# Nanobody edits against a DUF5615 protein

The target is a DUF5615 domain-containing protein from candidate division MSBL1.

Target sequence: MGKVKILADENVRREVVAILKNLEVNIEHVSEAGRRGLSDKKQLEYANKKGRAVLTHDADFTQISEKTENKGVIYVTKPVSAKREAKEVLDVVDSYEPKEIENLIIFVPQS

Starting nanobody, numbered sequentially like the target: EVQLVESGGGLVQAGGFLRLSCELRGSTTNPNRMAWFRQAPGKEREFVAGMLGKTYYAEFVKGRFTISRDNAKSTVYLQMSSLKPEDTAIYFCARLVYAGVGSWESAAKYWGRGTQVTVSS

The predicted pose of the binder on its target:
């Protein structure tokens, strides 16, 4: 069974994506997929098609995902360093199987 | 929107059995992240059992209750056995939408209206 795969929304720093790629996390940034500028609904549709959970800093994205089938959402609730953000994301990838994370909104850093 | 409808409550003698049901309506979502809570008169609502990847039970349950689901019916169950008068409460079903939050109640967003369970001695 594969690990959680991630689509990083445009507001996720490229440094976070680079760190996670170096840690062998399967992650794609929306700019790499040619999906910059899509509505939140379209980005979610793309993520679902590719079997990816969405990494986002956008609270509005969480509201859409509560109403729409999805492969999971990792929501970054406050600014932290890129290293810390990557660590929190890695912990999610290591803690959840893909089917466990479906339709779940995971707040990071954990409270 | 998700609507949760509990059923199966009632009056039962101590030592008895009940099975509570919670149907998810207005959505086709799988009942894979659900929890049961209860609230006795004058007390705070408390977690009873939950399904979030694994199953979890409050300490007071001690093997007497089992949470389960039927995906085809979009329904989650609470099988209750060895019931005691202190189990008397309104039992609520909830849909869990969040993780990385501080409590089971904070993880829940959608709530049913509850079903009364009364256990007589």

All structures and binding outcomes here are predictions, with no measurements behind them.

## CDR3 and the target's strand

What happens with glutamine in place of the binder's Val97 and proline in place of Gly102? Val97 lies against the target's Ile105 and shares a backbone hydrogen bond with it, while Gly102 has no lasting contact. Predicted binding is much stronger, and this candidate becomes the current lead. Gln97 keeps the backbone bond, and Pro102 stays off the target. The contacts do not explain the gain, though proline may stiffen the loop.

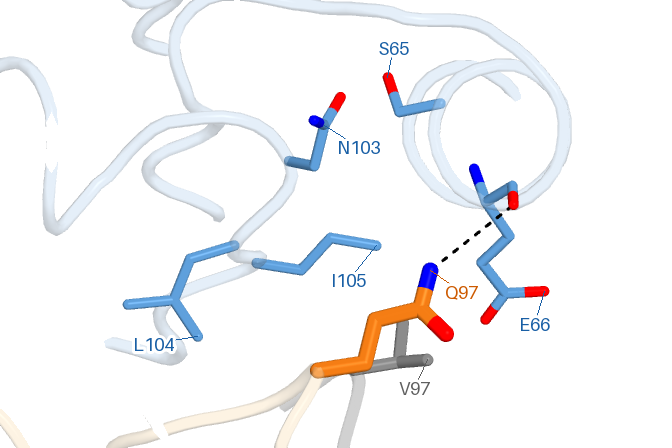
Glutamine in place of Val97 near the target's Glu66 and Ile105, with the old side chain gray, the new one orange and the target blue. Here and below, any dashes link polar atoms that lie close in one sampled model; the description keeps to bonds found in a majority of the models.

How about tryptophan in place of the binder's Tyr98, which hydrogen-bonds to the target's Glu66 and nestles against Glu66, Ile105 and Phe107? The candidate is predicted to bind much worse. No reliable pose emerges, perhaps because tryptophan is bulkier and lacks tyrosine's hydroxyl.

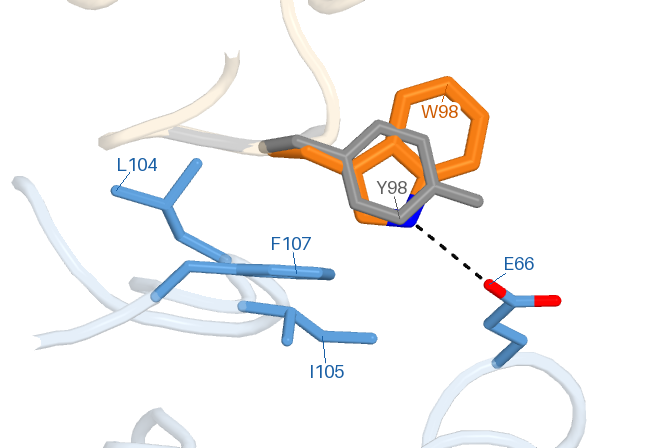
Tryptophan in place of Tyr98, with the target's Glu66, Ile105 and Phe107.

## Position 33 and the CDR3 contacts

The binder's Arg33 hydrogen-bonds to the backbone of the target's Glu102 and Asn103 and touches Asn103 and Leu104. What does glycine in its place do? Predicted binding is essentially unchanged, and the current lead stays. Gly33 makes no stable contact, but the binder's Leu52 now meets the target's Leu104, and Gln97 meets Glu66, which may compensate.

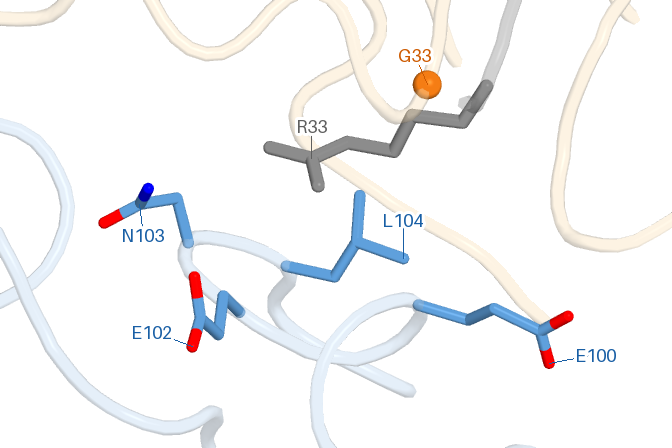
Glycine in place of Arg33, near the target's Glu102, Asn103 and Leu104.

What if tryptophan in place of Tyr98 comes with glycine in place of Ala99? Tyr98 holds the target's Glu66, while the binder's Ala99 touches Ile106 and forms backbone bonds with Ile105 and Phe107. The pair is predicted to weaken binding greatly, again leaving no dependable pose. Tryptophan does that alone, so glycine's effect is unknown.

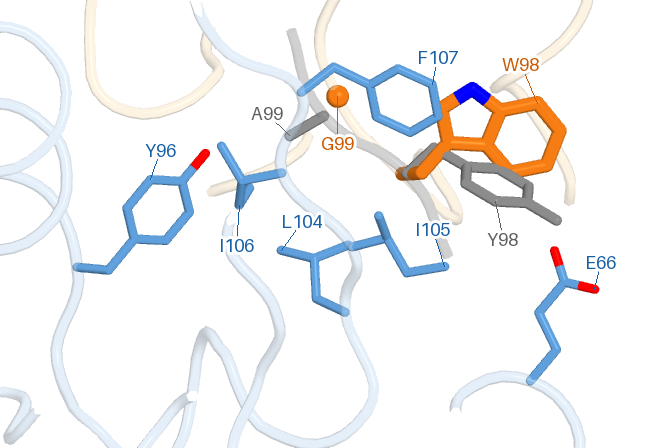
Tryptophan in place of Tyr98 and glycine in place of Ala99, by the target's Glu66 and Ile105 to Phe107.

And glutamine in place of Arg33, the binder's link to the backbone of the target's Glu102 and Asn103? This candidate is predicted to bind far more tightly and becomes the current lead. Gln33 bonds to the backbone of Glu100 and Glu102 and touches Leu104. The binder's Asn32, Leu52 and Gln97 gain contacts with the target's Glu100, Leu104 and Glu66, respectively. A shorter side chain probably lets its neighbors settle, as with glycine, while the amide still supplies hydrogen bonds.

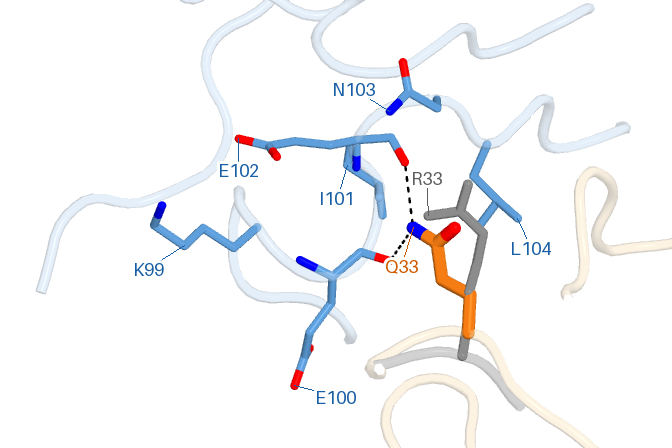
Glutamine in place of Arg33, with the target's Glu100, Glu102 and Leu104.

## Around the target's Tyr96 and Leu104

The binder's Leu52 rests on the target's Tyr96 and Leu104, and its Gly100 grazes Phe107 and Gln110. What follows from phenylalanine in place of Leu52 and tyrosine in place of Gly100? Predicted binding is much weaker. The nanobody docks differently, with Phe52 on the target's Leu104 and Ile106, and Tyr100 on Asp91, Val92, Tyr96 and Gln110. The earlier pose may lack room for one or both rings.

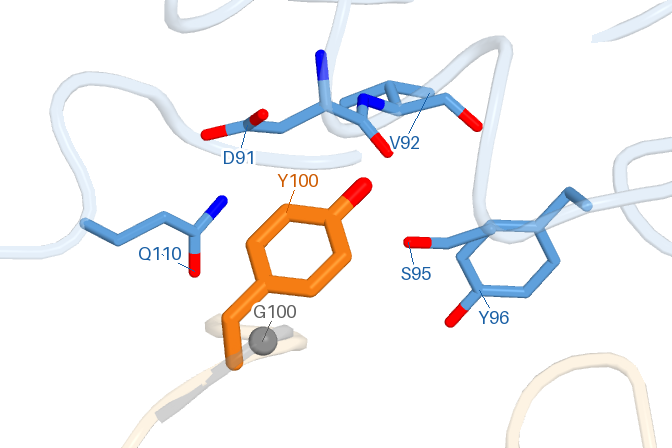
Tyrosine in place of Gly100 near the target's Asp91, Val92, Tyr96 and Gln110, with the old binder laid onto the new pose.

What of leucine in place of the binder's Ala99 and arginine in place of Gly100? The alanine pairs with the target's strand and touches Leu104 and Ile106; the glycine only brushes Phe107 and Gln110. The candidate is predicted to bind far more weakly. Leu99 adds the target's Tyr96, and Arg100 makes salt bridges to Glu88 and Asp91, among other contacts. Yet the binder's Asn32 and Leu52 lose their hold, suggesting that bulk here pries the other loops away.

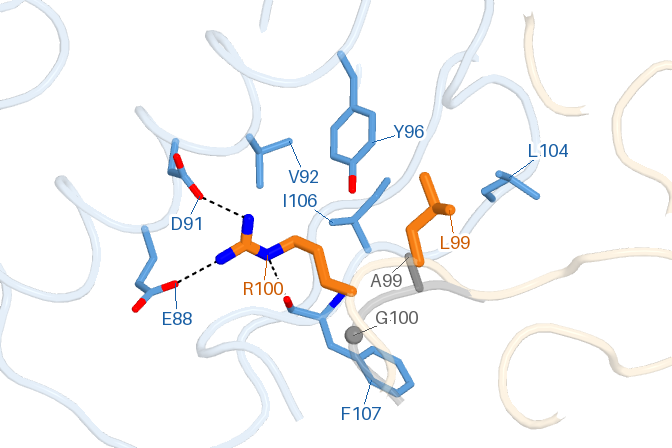
Leucine in place of Ala99 and arginine in place of Gly100, with the target's Glu88, Asp91, Tyr96 and Ile106.

The binder's Leu96 skims the target's Leu104, and Tyr98 spans Glu66, Ile105 and Phe107. How does the nanobody fare with valine in place of Leu96 and lysine in place of Tyr98? It is predicted to bind much worse, and its placement is uncertain. Lysine could pair with Glu66 but probably cannot reproduce the ring's fit, although valine may share the blame.

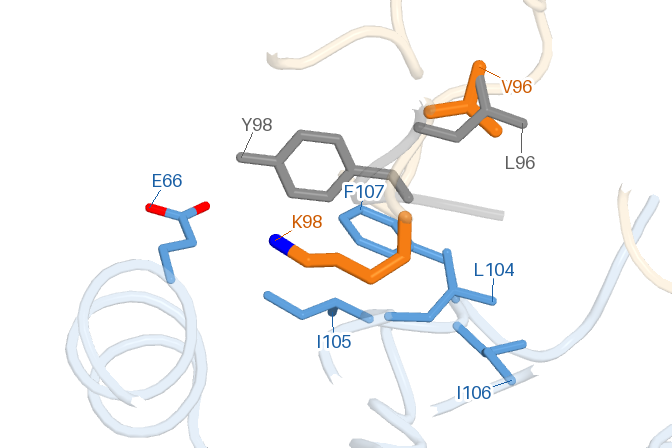
Lysine in place of Tyr98 and valine in place of Leu96, laid onto the earlier pose by the target's Glu66, Leu104 and Phe107.

What about alanine in place of the binder's Gly53 and valine in place of Gln97? Gly53 lightly touches the target's Tyr96 and Glu100, while Gln97 meets Glu66 and bonds to Ile105's backbone. These edits are predicted to weaken binding sharply. Ala53 contacts the target's Tyr96, and Val97 trades Glu66 for packing on Ile105. The binder's Asn32 and Gln33 lose Glu100, and Leu52 loses Tyr96, so either edit may unseat the neighboring loops.

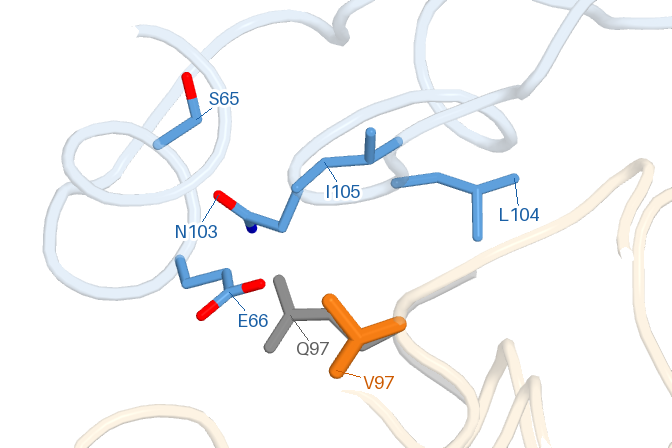
Valine in place of Gln97, near the target's Glu66 and Ile105.

What does tyrosine in place of the binder's Leu52 do to a site that touches the target's Tyr96 and Leu104? Predicted binding is far weaker. Tyr52 keeps only Leu104, and the binder's Asn32 leaves Glu100. This lone edit suggests that a ring fits poorly here, consistent with the phenylalanine candidate.

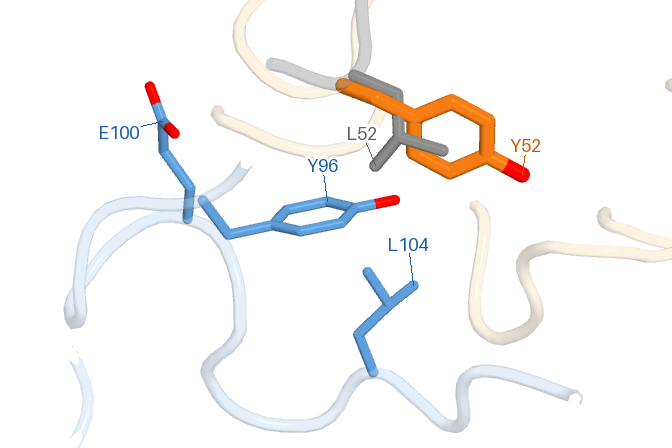
Tyrosine in place of Leu52, with the target's Tyr96, Glu100 and Leu104.

What if alanine in place of Gly53, beside the target's Tyr96, comes with leucine in place of Gln97, which touches Glu66 and Ile105? The candidate is predicted to bind worse. Leu97 keeps both contacts and Ala53 meets Tyr96, but the binder's Asn32 and Leu52 again lose Glu100 and Tyr96. The drop is smaller than with Val97, suggesting that reaching Glu66 helps.

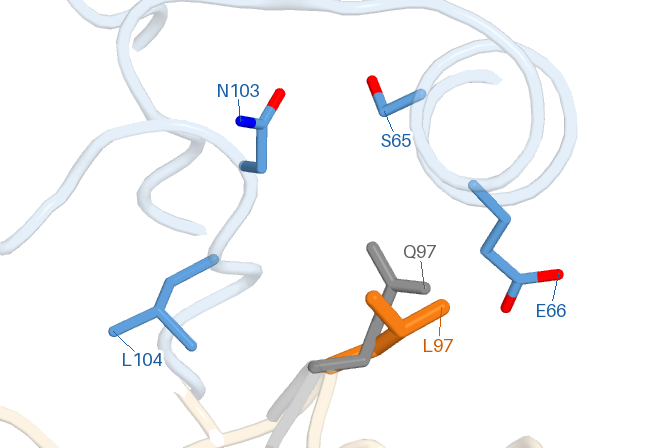
Leucine in place of Gln97, near the target's Glu66 and Leu104.

## CDR1 and the adjoining loops

The binder's Pro31 has no regular partner, and Asn32 touches the target's Glu100. Where do valine in place of Pro31 and tyrosine in place of Asn32 take us? The pair is predicted to strengthen binding and passes into the current lead. Val31 stays clear, while Tyr32 covers the target's Lys99 and Glu100, although the binder's Leu52 loses Tyr96 and Ala99 loses Leu104. The ring may gain from lying along those side chains' carbon stems, but neither edit is tested alone.

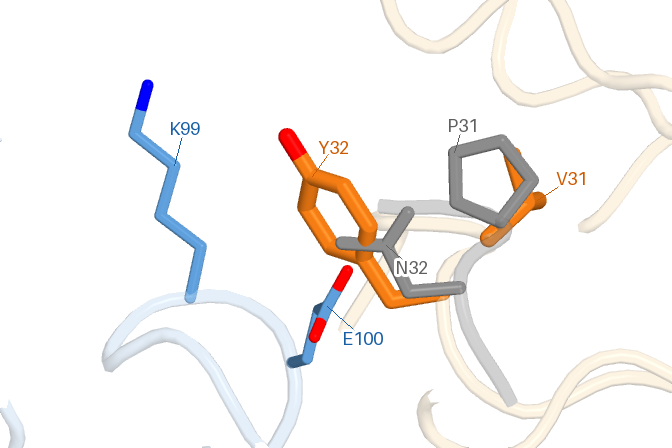
Tyrosine in place of Asn32 and valine in place of Pro31, with the target's Lys99 and Glu100.

How about aspartate in place of the binder's Thr28, which has no settled contact, and glycine in place of Asn30, which brushes the target's Glu102? Predicted binding stays about level, and the edits are not kept. A few contacts appear elsewhere, but neither new residue engages the target, probably because both lie outside the interface.

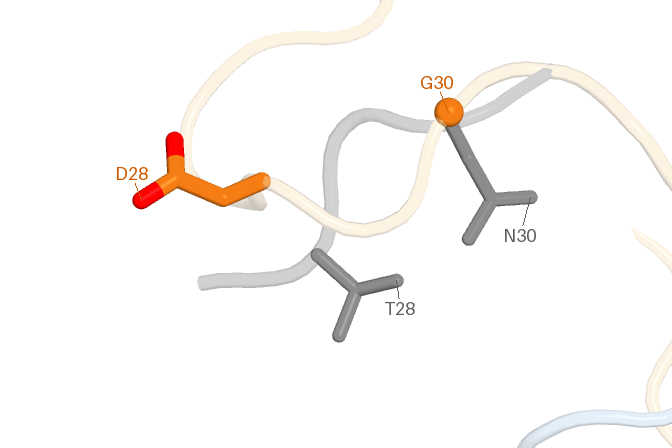
Aspartate in place of Thr28 and glycine in place of Asn30, with the old binder laid onto the new pose and no target residue close enough to draw.

The binder's Arg95 stays off the target, while Ala99 lies along Ile105 to Phe107. What comes of tyrosine in place of Arg95 and leucine in place of Ala99? The candidate is predicted to bind much more weakly. Tyr95 grazes the target's Glu102 and Asn103, Leu99 adds Tyr96, and the binder's Gln33 loses its bond to Glu100. Both leucine candidates disturb CDR1, which suggests crowding at position 99.

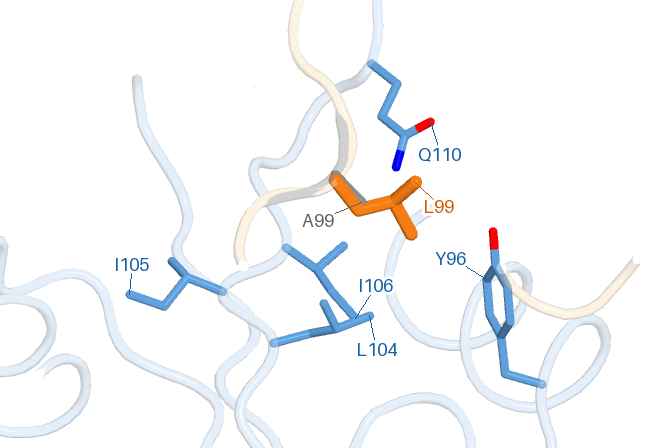
Leucine in place of Ala99, near the target's Tyr96, Leu104 and Ile106.

What happens with valine in place of the binder's Leu52 and serine in place of Gly53? The leucine touches the target's Leu104, and the glycine skims Ser95, Tyr96 and Glu100. Predicted binding is weaker. Both new residues contact Tyr96, but valine misses Leu104, perhaps because it is too short.

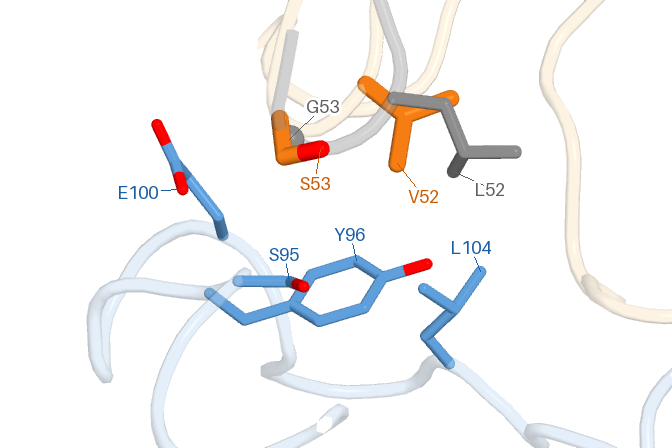
Valine in place of Leu52 and serine in place of Gly53, with the target's Tyr96 and Leu104.

And serine in place of both the binder's Ala99, paired with the target's strand, and Lys109, now only glancing off Glu66? The candidate is predicted to bind far worse. The pose shifts, Ser109 has no partner, and Ser99 swaps the strand for hydrogen bonds to the target's Gln110. The binder's Tyr32 loses Lys99, and Gln33 loses both its backbone bonds. A hydroxyl may suit the nonpolar spot by Ile106 poorly, though the lost lysine could also matter.

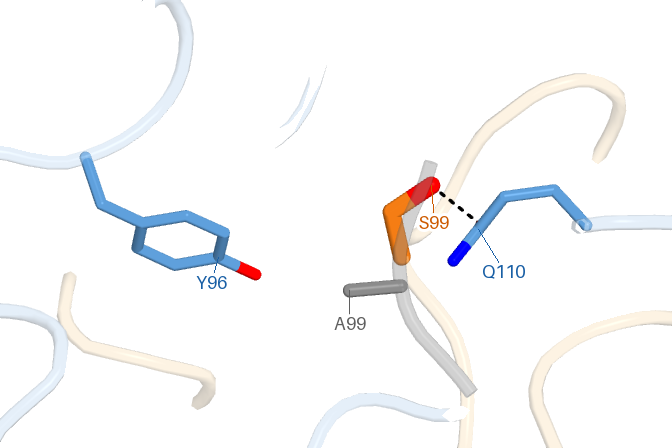
Serine in place of Ala99 near the target's Tyr96 and Gln110, with the old binder laid onto the new pose.

The binder's Tyr32 covers the target's Lys99 and Glu100, and Gln33 bonds to the backbone of Glu100 and Glu102. What do tryptophan in place of Tyr32 and histidine in place of Gln33 bring? They are predicted to weaken binding. Trp32 keeps the same partners, but His33 loses the Glu102 bond, possibly because a rigid ring cannot bridge both sites.

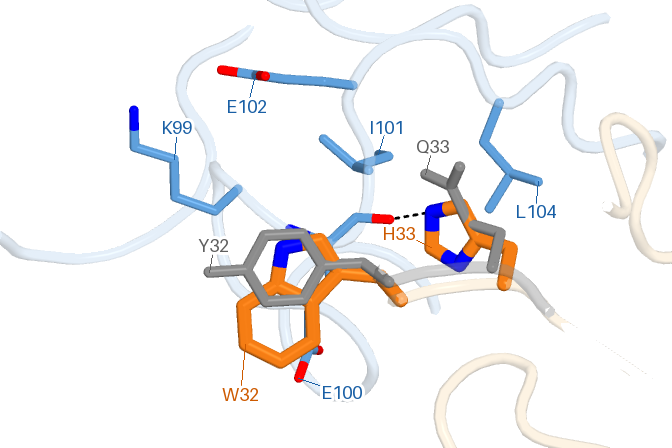
Histidine in place of Gln33 and tryptophan in place of Tyr32, with the target's Lys99, Glu100 and Glu102.

## What the target wants

The best design carries Val31, Tyr32, Gln33, Gln97 and Pro102. It is predicted to bind much better than the starting nanobody, with a confidently modelled interface.

Final sequence: EVQLVESGGGLVQAGGFLRLSCELRGSTTNVYQMAWFRQAPGKEREFVAGMLGKTYYAEFVKGRFTISRDNAKSTVYLQMSSLKPEDTAIYFCARLQYAGVPSWESAAKYWGRGTQVTVSS

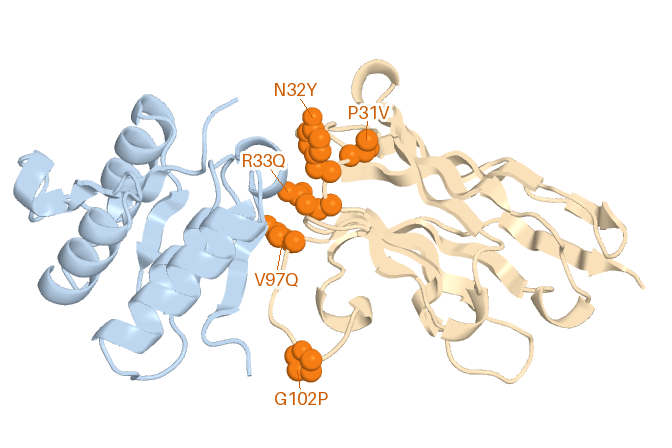
The final complex, with the target pale blue, the binder pale orange and the changed side chains as orange spheres.

The predictions favor a CDR3 whose backbone pairs with the target's Ile105 and Phe107. On the binder, that goes with glutamine at 97 reaching Glu66, tyrosine at 98 bonding to Glu66, a small nonpolar alanine at 99 against Ile106, and Val101 on Phe107. Alongside, they favor Gln33 for the target's Glu100 and Glu102 backbone, Tyr32 over Lys99 and Glu100, and Leu52 against Leu104.

The clearest things to avoid are tryptophan at the binder's position 98 and tyrosine at 52. Replacing its Gly53, Ala99 or Gly100 also looks unfavorable, though those edits always come in pairs. New contacts, even salt bridges, bring no predicted benefit in the candidates whose CDR1 loses its hold on the target's Glu100.